# Editing a minibinder against a GyrI-like protein

The target is a GyrI-like domain-containing protein from a Thermoplasmatota archaeon.

Target sequence: MTKIKDMDSKTFISLEYRGPIEDLPYKDYIKKLKKWAKKKKAKPYGKPFFFYYHPYEERDEDKFRIDVAKPIKNFRKGGDGYKIKFLPKMTYAAKNFKGTPSDHQEAFEEIYEWIEEEGYRPYGNRMEVIKRKPKMKKGELRIKSQLRIPVQKKV

Starting binder: MEEEIERRIQELNKKLQEEVDKLEATSTSKDPDIVEVDIKDFEKFQEKVSELIMEFMKFAPGSEFSFEGDKLTLIKPPEKN

Predicted structure:
Amino acid sequence: MTKIKDMDSKTFISLEYRGPIEDLPYKDYIKKLKKWAKKKKAKPYGKPFFFYYHPYEERDEDKFRIDVAKPIKNFRKGGDGYKIKFLPKMTYAAKNFKGTPSDHQEAFEEIYEWIEEEGYRPYGNRMEVIKRKPKMKKGELRIKSQLRIPVQKKV
Amino acid sequence: MEEEIERRIQELNKKLQEEVDKLEATSTSKDPDIVEVDIKDFEKFQEKVSELIMEFMKFAPGSEFSFEGDKLTLIKPPEKN
Repeated sequence: MTKIKDMDSKTFISLEYRGPIEDLPYKDYIKKLKKWAKKKKAKPYGKPFFFYYHPYEERDEDKFRIDVAKPIKNFRKGGDGYKIKFLPKMTYAAKNFKGTPSDHQEAFEEIYEWIEEEGYRPYGNRMEVIKRKPKMKKGELRIKSQLRIPVQKKV
Repeated sequence: MEEEIERRIQELNKKLQEEVDKLEATSTSKDPDIVEVDIKDFEKFQEKVSELIMEFMKFAPGSEFSFEGDKLTLIKPPEKN
């Protein structure tokens, strides 16, 4: 069920991935983020976020970009390929998700349709909060997450 | 249009850097690569950064952009004006 939620501003350490989500080396990326955080004495918390930089309809894998990020409780500077992201306080449409990448695109489509029906306007990056490590089962990637799309009420 | 948006992004980035510099000045760490501050000061920093970003979004509502470090990067302006 799609819901409207609010999120306080957040700061993230992040690392860029280019390619299809099925090939994203999740464990390695999380390990890299944790290692960098330890080196810089950053204090990461919570679940990882994916930030999507391509439309959910995109089919050209050369245009795919996903930033893998963790929120942090303290400020650090970026470097060595690691970036610090700032998100403002925001309202977002949220939908819990469990499925494959094929289901994933359909779920985002449903959220965008719901947003329009409810009188909201989307903006910014699509986001996904990863609830557990994505797993390959029977040749298909399985994802458990919360999908988030920042919104503003239409006036 | 796009030049005005770029100018405002540069202004935002300057103000974000000022907030970063202000936060760093309160650091208790002797290591120049480490900023150790009170969690309340970090929370105030996050609130100020949020206000700066939300102010920009009043100018360009519906713009799609990302924040990379303390730099705002515009991904696409809205096609519908």

All structures and binding outcomes here are computational predictions, and none was measured in an experiment.

## Mutant 1: V35P and F67Q

With V35P and F67Q, predicted affinity rose sharply over the starting design. In the binder's loop, proline kept valine's contact with target F75 and its backbone hydrogen bond to target R76, while binder V37 also reached F75. On the binder's first strand, F67 had rested against target L87 and P88, whereas Q67 lay against F86.

Proline may have stiffened the loop, and glutamine may have let the strand settle better, but their effects could not be separated. Both edits went into the baseline, the best design so far.

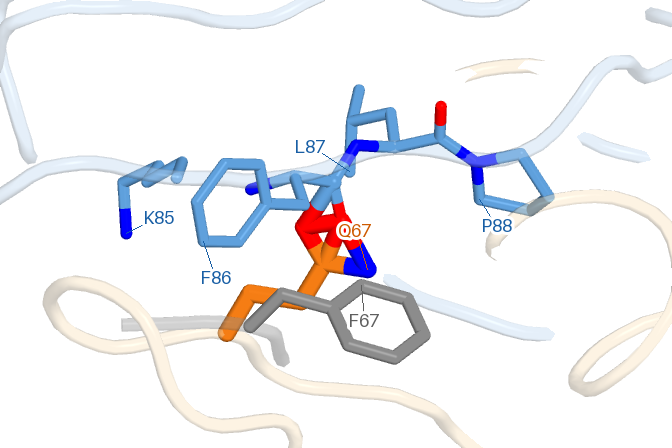
F67Q beside target K85, F86, L87 and P88, with the old side chain in gray, the new one in orange and target residues in blue. Only one of the repeated predictions is pictured each time, with dashes for its possible hydrogen bonds; the description keeps to bonds found in a majority of the models.

## Mutant 2: P35Q and E64K

P35Q with E64K was predicted to impair binding. Q35 preserved proline's contacts and added a hydrogen bond to the backbone of target K77, but binder V20 and V37 both left target F75. On the first strand, position 64 moved from target G124 to Y123. Looser packing around F75 or the reversed charge could have been responsible, and neither edit was kept.

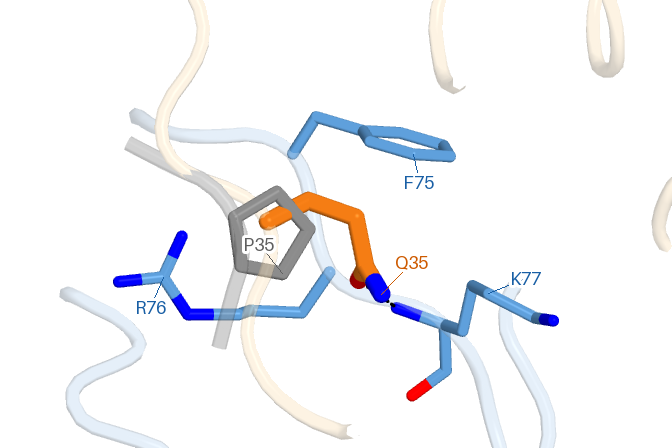
P35Q near target F75, R76 and K77.

## Mutant 3: P35L and M54A

Predicted affinity fell with P35L and M54A. Leucine retained the contacts with target F75 and R76 and added a backbone hydrogen bond to N74. In the binder's second helix, M54 had only grazed target K89, and alanine made no lasting contact.

Elsewhere, binder E24 and V37 lost F75, and E36 lost its salt bridge to R76. The rearranged loop may have cost more than it gained, though M54A could also have contributed. The baseline stood.

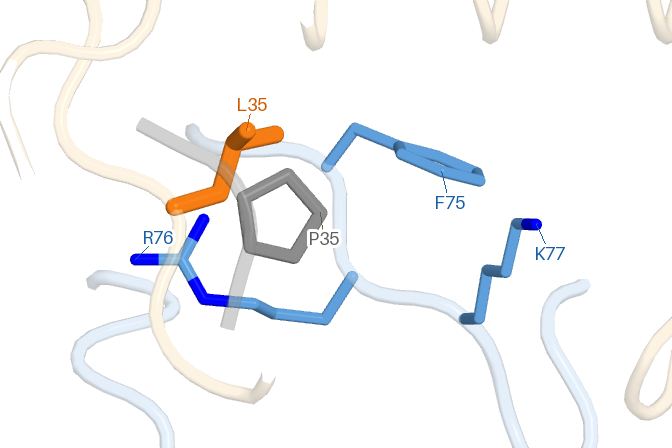
P35L alongside target F75, R76 and K77.

## Mutant 4: E24V

E24V left predicted affinity about the same. In the binder's first helix, glutamate had touched target F75 and K77 and formed a salt bridge with the lysine. Valine still touched both but could not pair charges. The bridge seemed dispensable, as solvent-exposed ones often are. The edit was not carried forward.

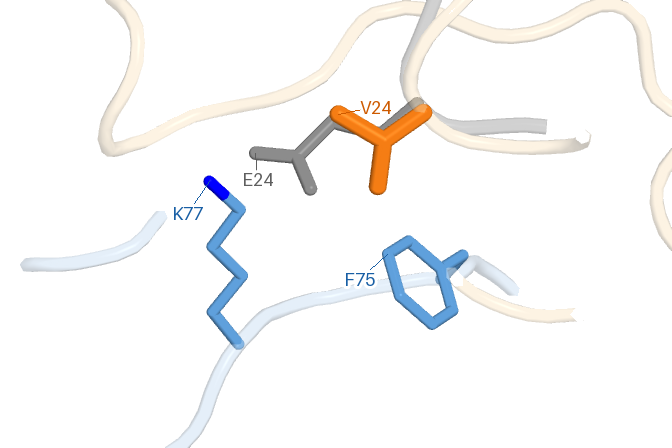
E24V next to target F75 and K77.

## Mutant 5: E64L and G69E

Together, E64L and G69E had little effect on predicted binding. Binder position 64 lost its contact with target G124 and found no stable replacement. In the loop after the first strand, G69 had shared a backbone hydrogen bond with target I84, while E69 only brushed K77 and G78. Either the old contacts mattered little or the effects offset each other. The baseline was retained.

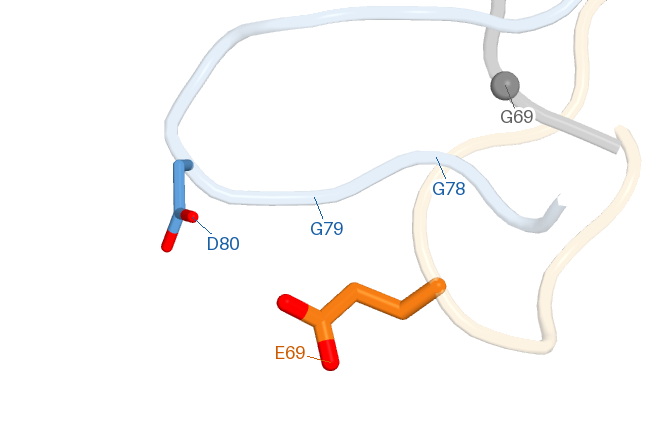
G69E near target G78, G79 and D80, with the old binder overlaid on the new pose.

## Mutant 6: D70N

Predicted affinity held steady with D70N. Both aspartate and asparagine made only glancing contact with target F86 from this binder loop. Removing the charge while keeping the shape apparently mattered little at such a peripheral spot, and D70 stayed.

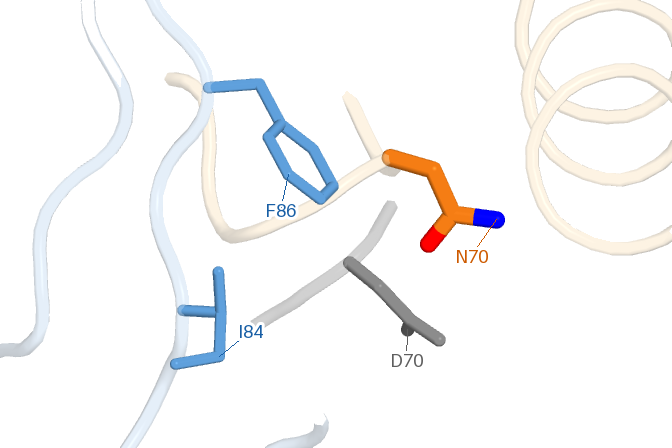
D70N with target I84 and F86.

## Mutant 7: P35I and Q46M

The combination of P35I and Q46M was predicted to diminish binding greatly. Isoleucine reproduced proline's contacts with target F75 and R76. In the binder's second helix, however, Q46 had hydrogen-bonded to target T11, and methionine instead leaned against S9 and K10. Binder F42 also lost T11, while E24 and V37 lost F75.

Methionine is a poor partner for a threonine hydroxyl, so the missing polar anchor was a plausible cause, although Q46M was not tested alone. Both edits were dropped.

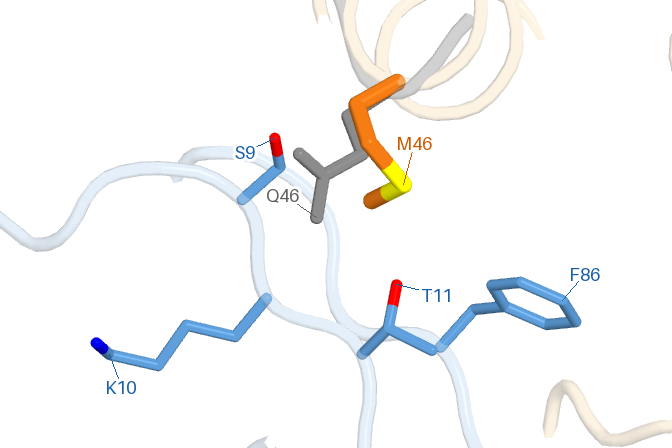
Q46M among target S9, K10, T11 and F86.

## Mutant 8: E64Q

E64Q was predicted to improve binding. Glutamate had touched target G124, whereas glutamine hydrogen-bonded to target K85 and nestled against L87 and N125. Binder P77 took over the G124 contact, and binder Q46 gained a hydrogen bond to the backbone of target T11.

A neutral amide is cheaper to shield from water than a carboxylate, yet still forms hydrogen bonds. That may have suited this partly greasy site, where leucine, tried alongside G69E, had found no hold. E64Q joined V35P and F67Q in the baseline.

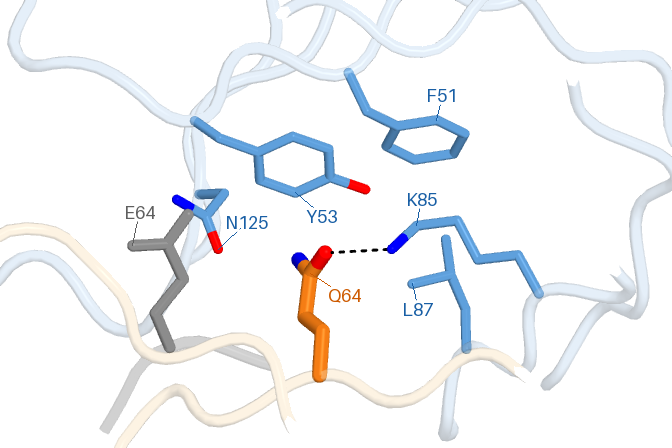
E64Q near target K85, L87 and N125, with the old binder overlaid on the new pose.

## Mutant 9: F42I and Q64R

Predicted affinity fell steeply with F42I and Q64R. From the binder's second helix, F42 had spanned target T11, K73, N74 and F75, while the smaller isoleucine reached only N74 and F75. Arginine abandoned Q64's contacts with target K85, L87 and N125 for a hydrogen bond to Y112, and the binder shifted on the target.

Losing the broad aromatic ring could have hurt, as could introducing a positive charge near K85. Neither edit was isolated, and neither was kept.

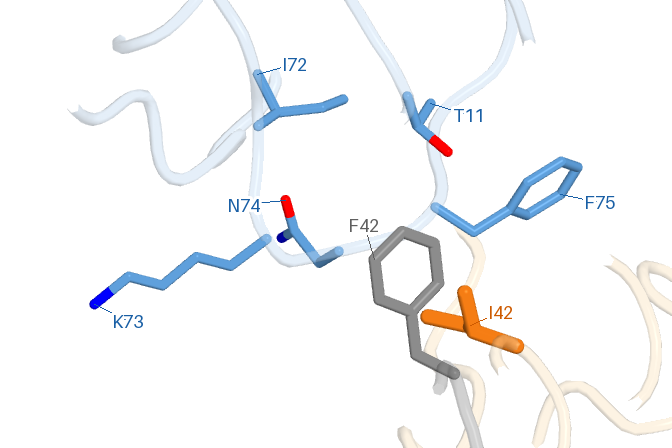
F42I facing target T11, K73, N74 and F75.

## Mutant 10: V49K

V49K made no appreciable difference to predicted affinity. Like valine, lysine lay against target F86 from the binder's second helix, probably using the hydrocarbon part of its side chain. The pose shifted, with binder F45 leaving F86 and Q46 and I53 meeting it, which may have evened things out. The baseline did not change.

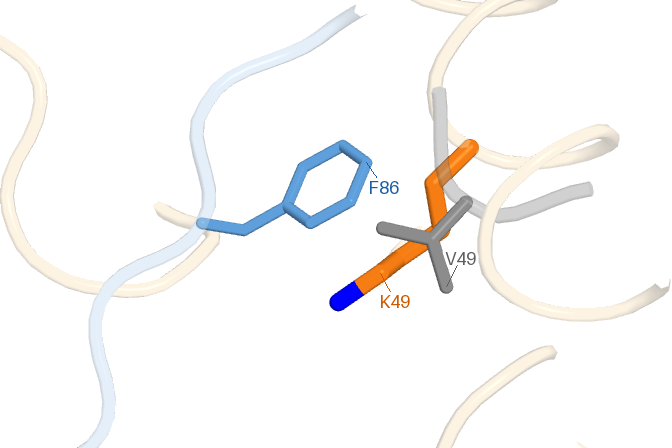
V49K against target F86.

## Mutant 11: S50N

S50N was predicted to impair binding severely. In the binder's second helix, serine had sat against target P88 and hydrogen-bonded to the backbone of K89. Asparagine kept both interactions and also pressed against S9 and K89, but binder Q46 lost its bond to the backbone of target T11.

The added contacts may have reflected crowding, with the larger side chain disturbing the helix's fit. Serine was retained.

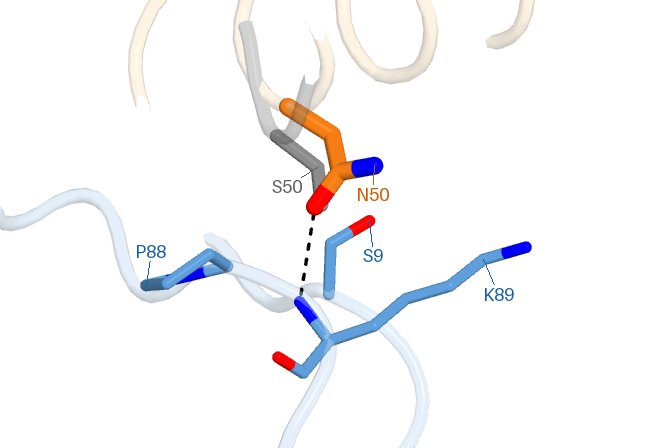
S50N beside target S9, P88 and K89.

## Mutant 12: V49I

With V49I, predicted binding was essentially unchanged. Isoleucine touched target F86 just as valine had, and its extra carbon found no new partner. Together with V49K, this suggested a tolerant binder position with little to gain from added length. V49 remained.

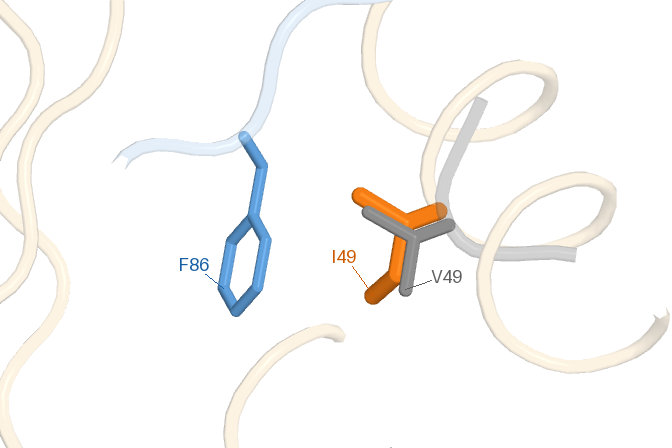
V49I against target F86.

## Mutant 13: P35R

Predicted affinity stayed level with P35R. Arginine kept the binder loop's backbone bond to target R76 and added one to N74, but gave up proline's contact with F75. Binder L23 and E24 also left F75, while I39 gained target K73 and I53 gained F86.

Proline was evidently not essential in this baseline, perhaps because the backbone did much of the work. That also cautioned against blaming position 35 alone for mutants 2, 3 and 7. The edit was not adopted.

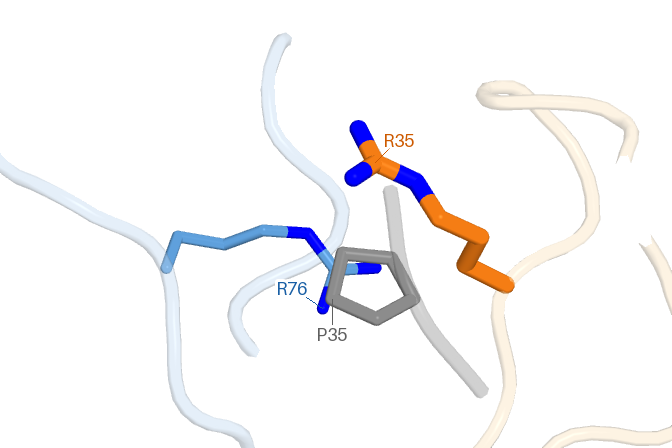
P35R near target R76, with the old binder overlaid on the new pose.

## Mutant 14: P61V and P77E

P61V plus P77E was predicted to diminish binding. These binder loop prolines had rested on target Y123 and G124, respectively. V61 only skimmed target R121, and E77 had no persistent partner. The pose moved, and binder F65 lost its backbone pairing with target F86.

The rigid prolines may have helped position the strand lying between them, though their separate roles were unresolved. Both stayed in the baseline.

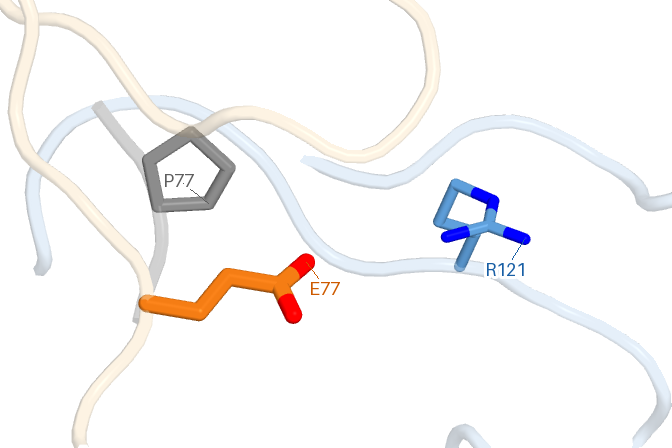
P77E with target R121, with the old binder overlaid on the new pose.

## Mutant 15: E36K and M57E

Predicted affinity fell when E36K was combined with M57E. In the binder's loop, E36 had formed a salt bridge with target R76, and lysine made no lasting contact. In the second helix, E57 still touched target Y123 but lacked the backbone hydrogen bond that M57 had made to it.

Repulsion from R76 and a charge against the tyrosine ring were both plausible costs, and this pair could not distinguish them. The edits were discarded.

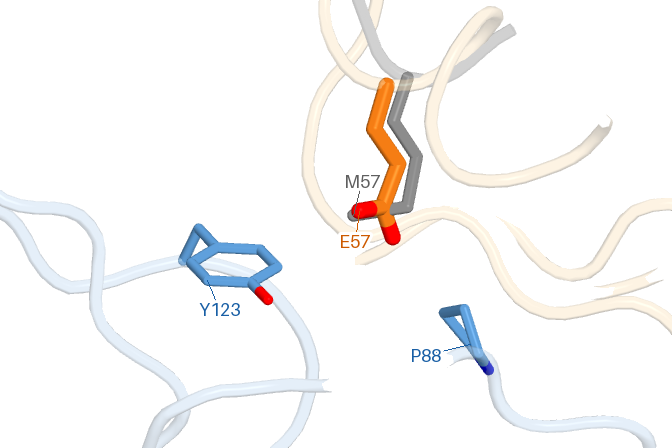
M57E near target P88 and Y123.

## Mutant 16: S50D

S50D caused a large fall in predicted affinity. Aspartate kept serine's contact with target P88 and its bond to the K89 backbone, and added a hydrogen bond to S9. However, the binder shifted, separating its Q46 from the backbone of target T11, P61 from Y123 and Q64 from L87.

Since neutral asparagine had also fared badly, size was a likelier explanation than charge. The baseline kept S50.

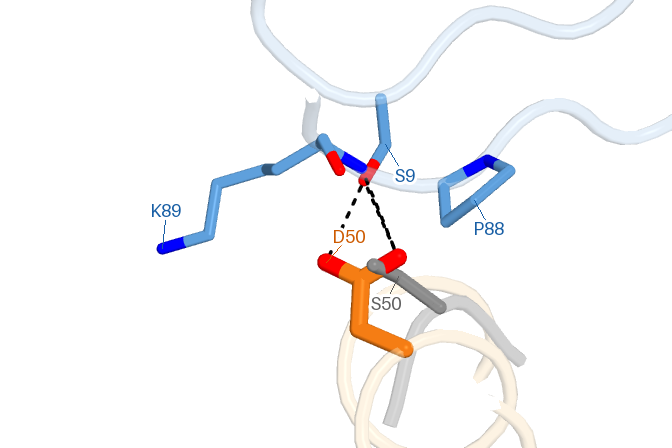
S50D beside target S9, P88 and K89.

## Mutant 17: N81Q

N81Q was predicted to leave binding much as it was. At the binder's C-terminus, asparagine had touched target Y112, and the longer glutamine reached P122 as well. An extra contact from a probably mobile chain end seemed to be worth little, and the edit was not kept.

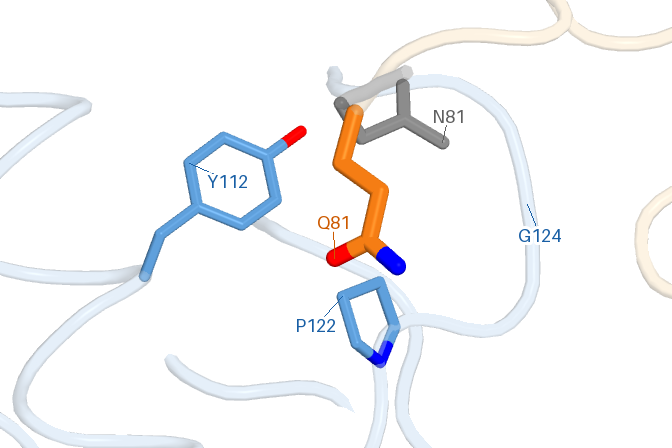
N81Q near target Y112, P122 and G124.

## The best design and what the target wants

Mutant 8, carrying V35P, E64Q and F67Q, was the best design overall, with predicted affinity far above that of the start.

Final binder: MEEEIERRIQELNKKLQEEVDKLEATSTSKDPDIPEVDIKDFEKFQEKVSELIMEFMKFAPGSQFSQEGDKLTLIKPPEKN

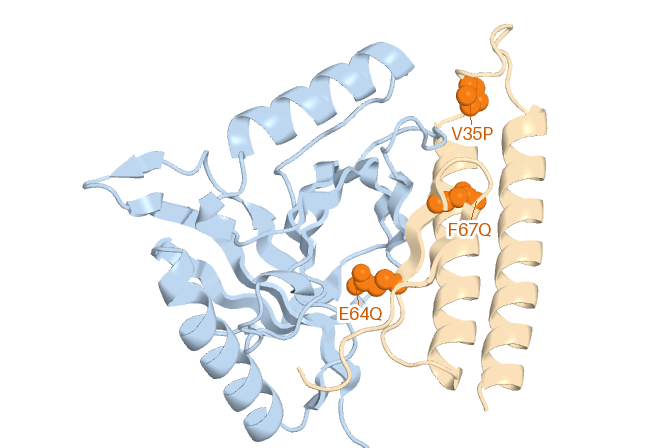
The final complex, with the target in pale blue, the binder in pale orange and side chains that differ from the start as orange spheres.

The predictions favored a binder strand that paired with the target's backbone, binder F65 with target F86 and binder Q67 with target I84. They favored glutamine at binder positions 64 and 67, although only E64Q was shown to help alone. Positive charges at 64 appeared only in double mutants with lower predicted affinity.

Along the second helix, the clearest preference was for a small side chain at binder position 50, where serine met target P88 and K89. Asparagine and aspartate were the substitutions to avoid there. With less certainty, because the evidence came from paired edits, the predictions favored aromatic F42 against target K73 to F75, hydrogen-bonding Q46 at target T11, and hydrophobic M57 at target Y123. The same caution applied to keeping acidic E36 opposite target R76 and prolines at binder positions 61 and 77.

In the best model, binder V20, L23, E24 and P35 surrounded target F75, and every residue tried at 35 kept the backbone bond to R76. Binder positions 24, 35, 49, 70 and 81 tolerated the single edits tried. Overall, the predictions favored side chains that fit without disturbing their neighbors, and extra local contacts alone did not reliably raise predicted affinity.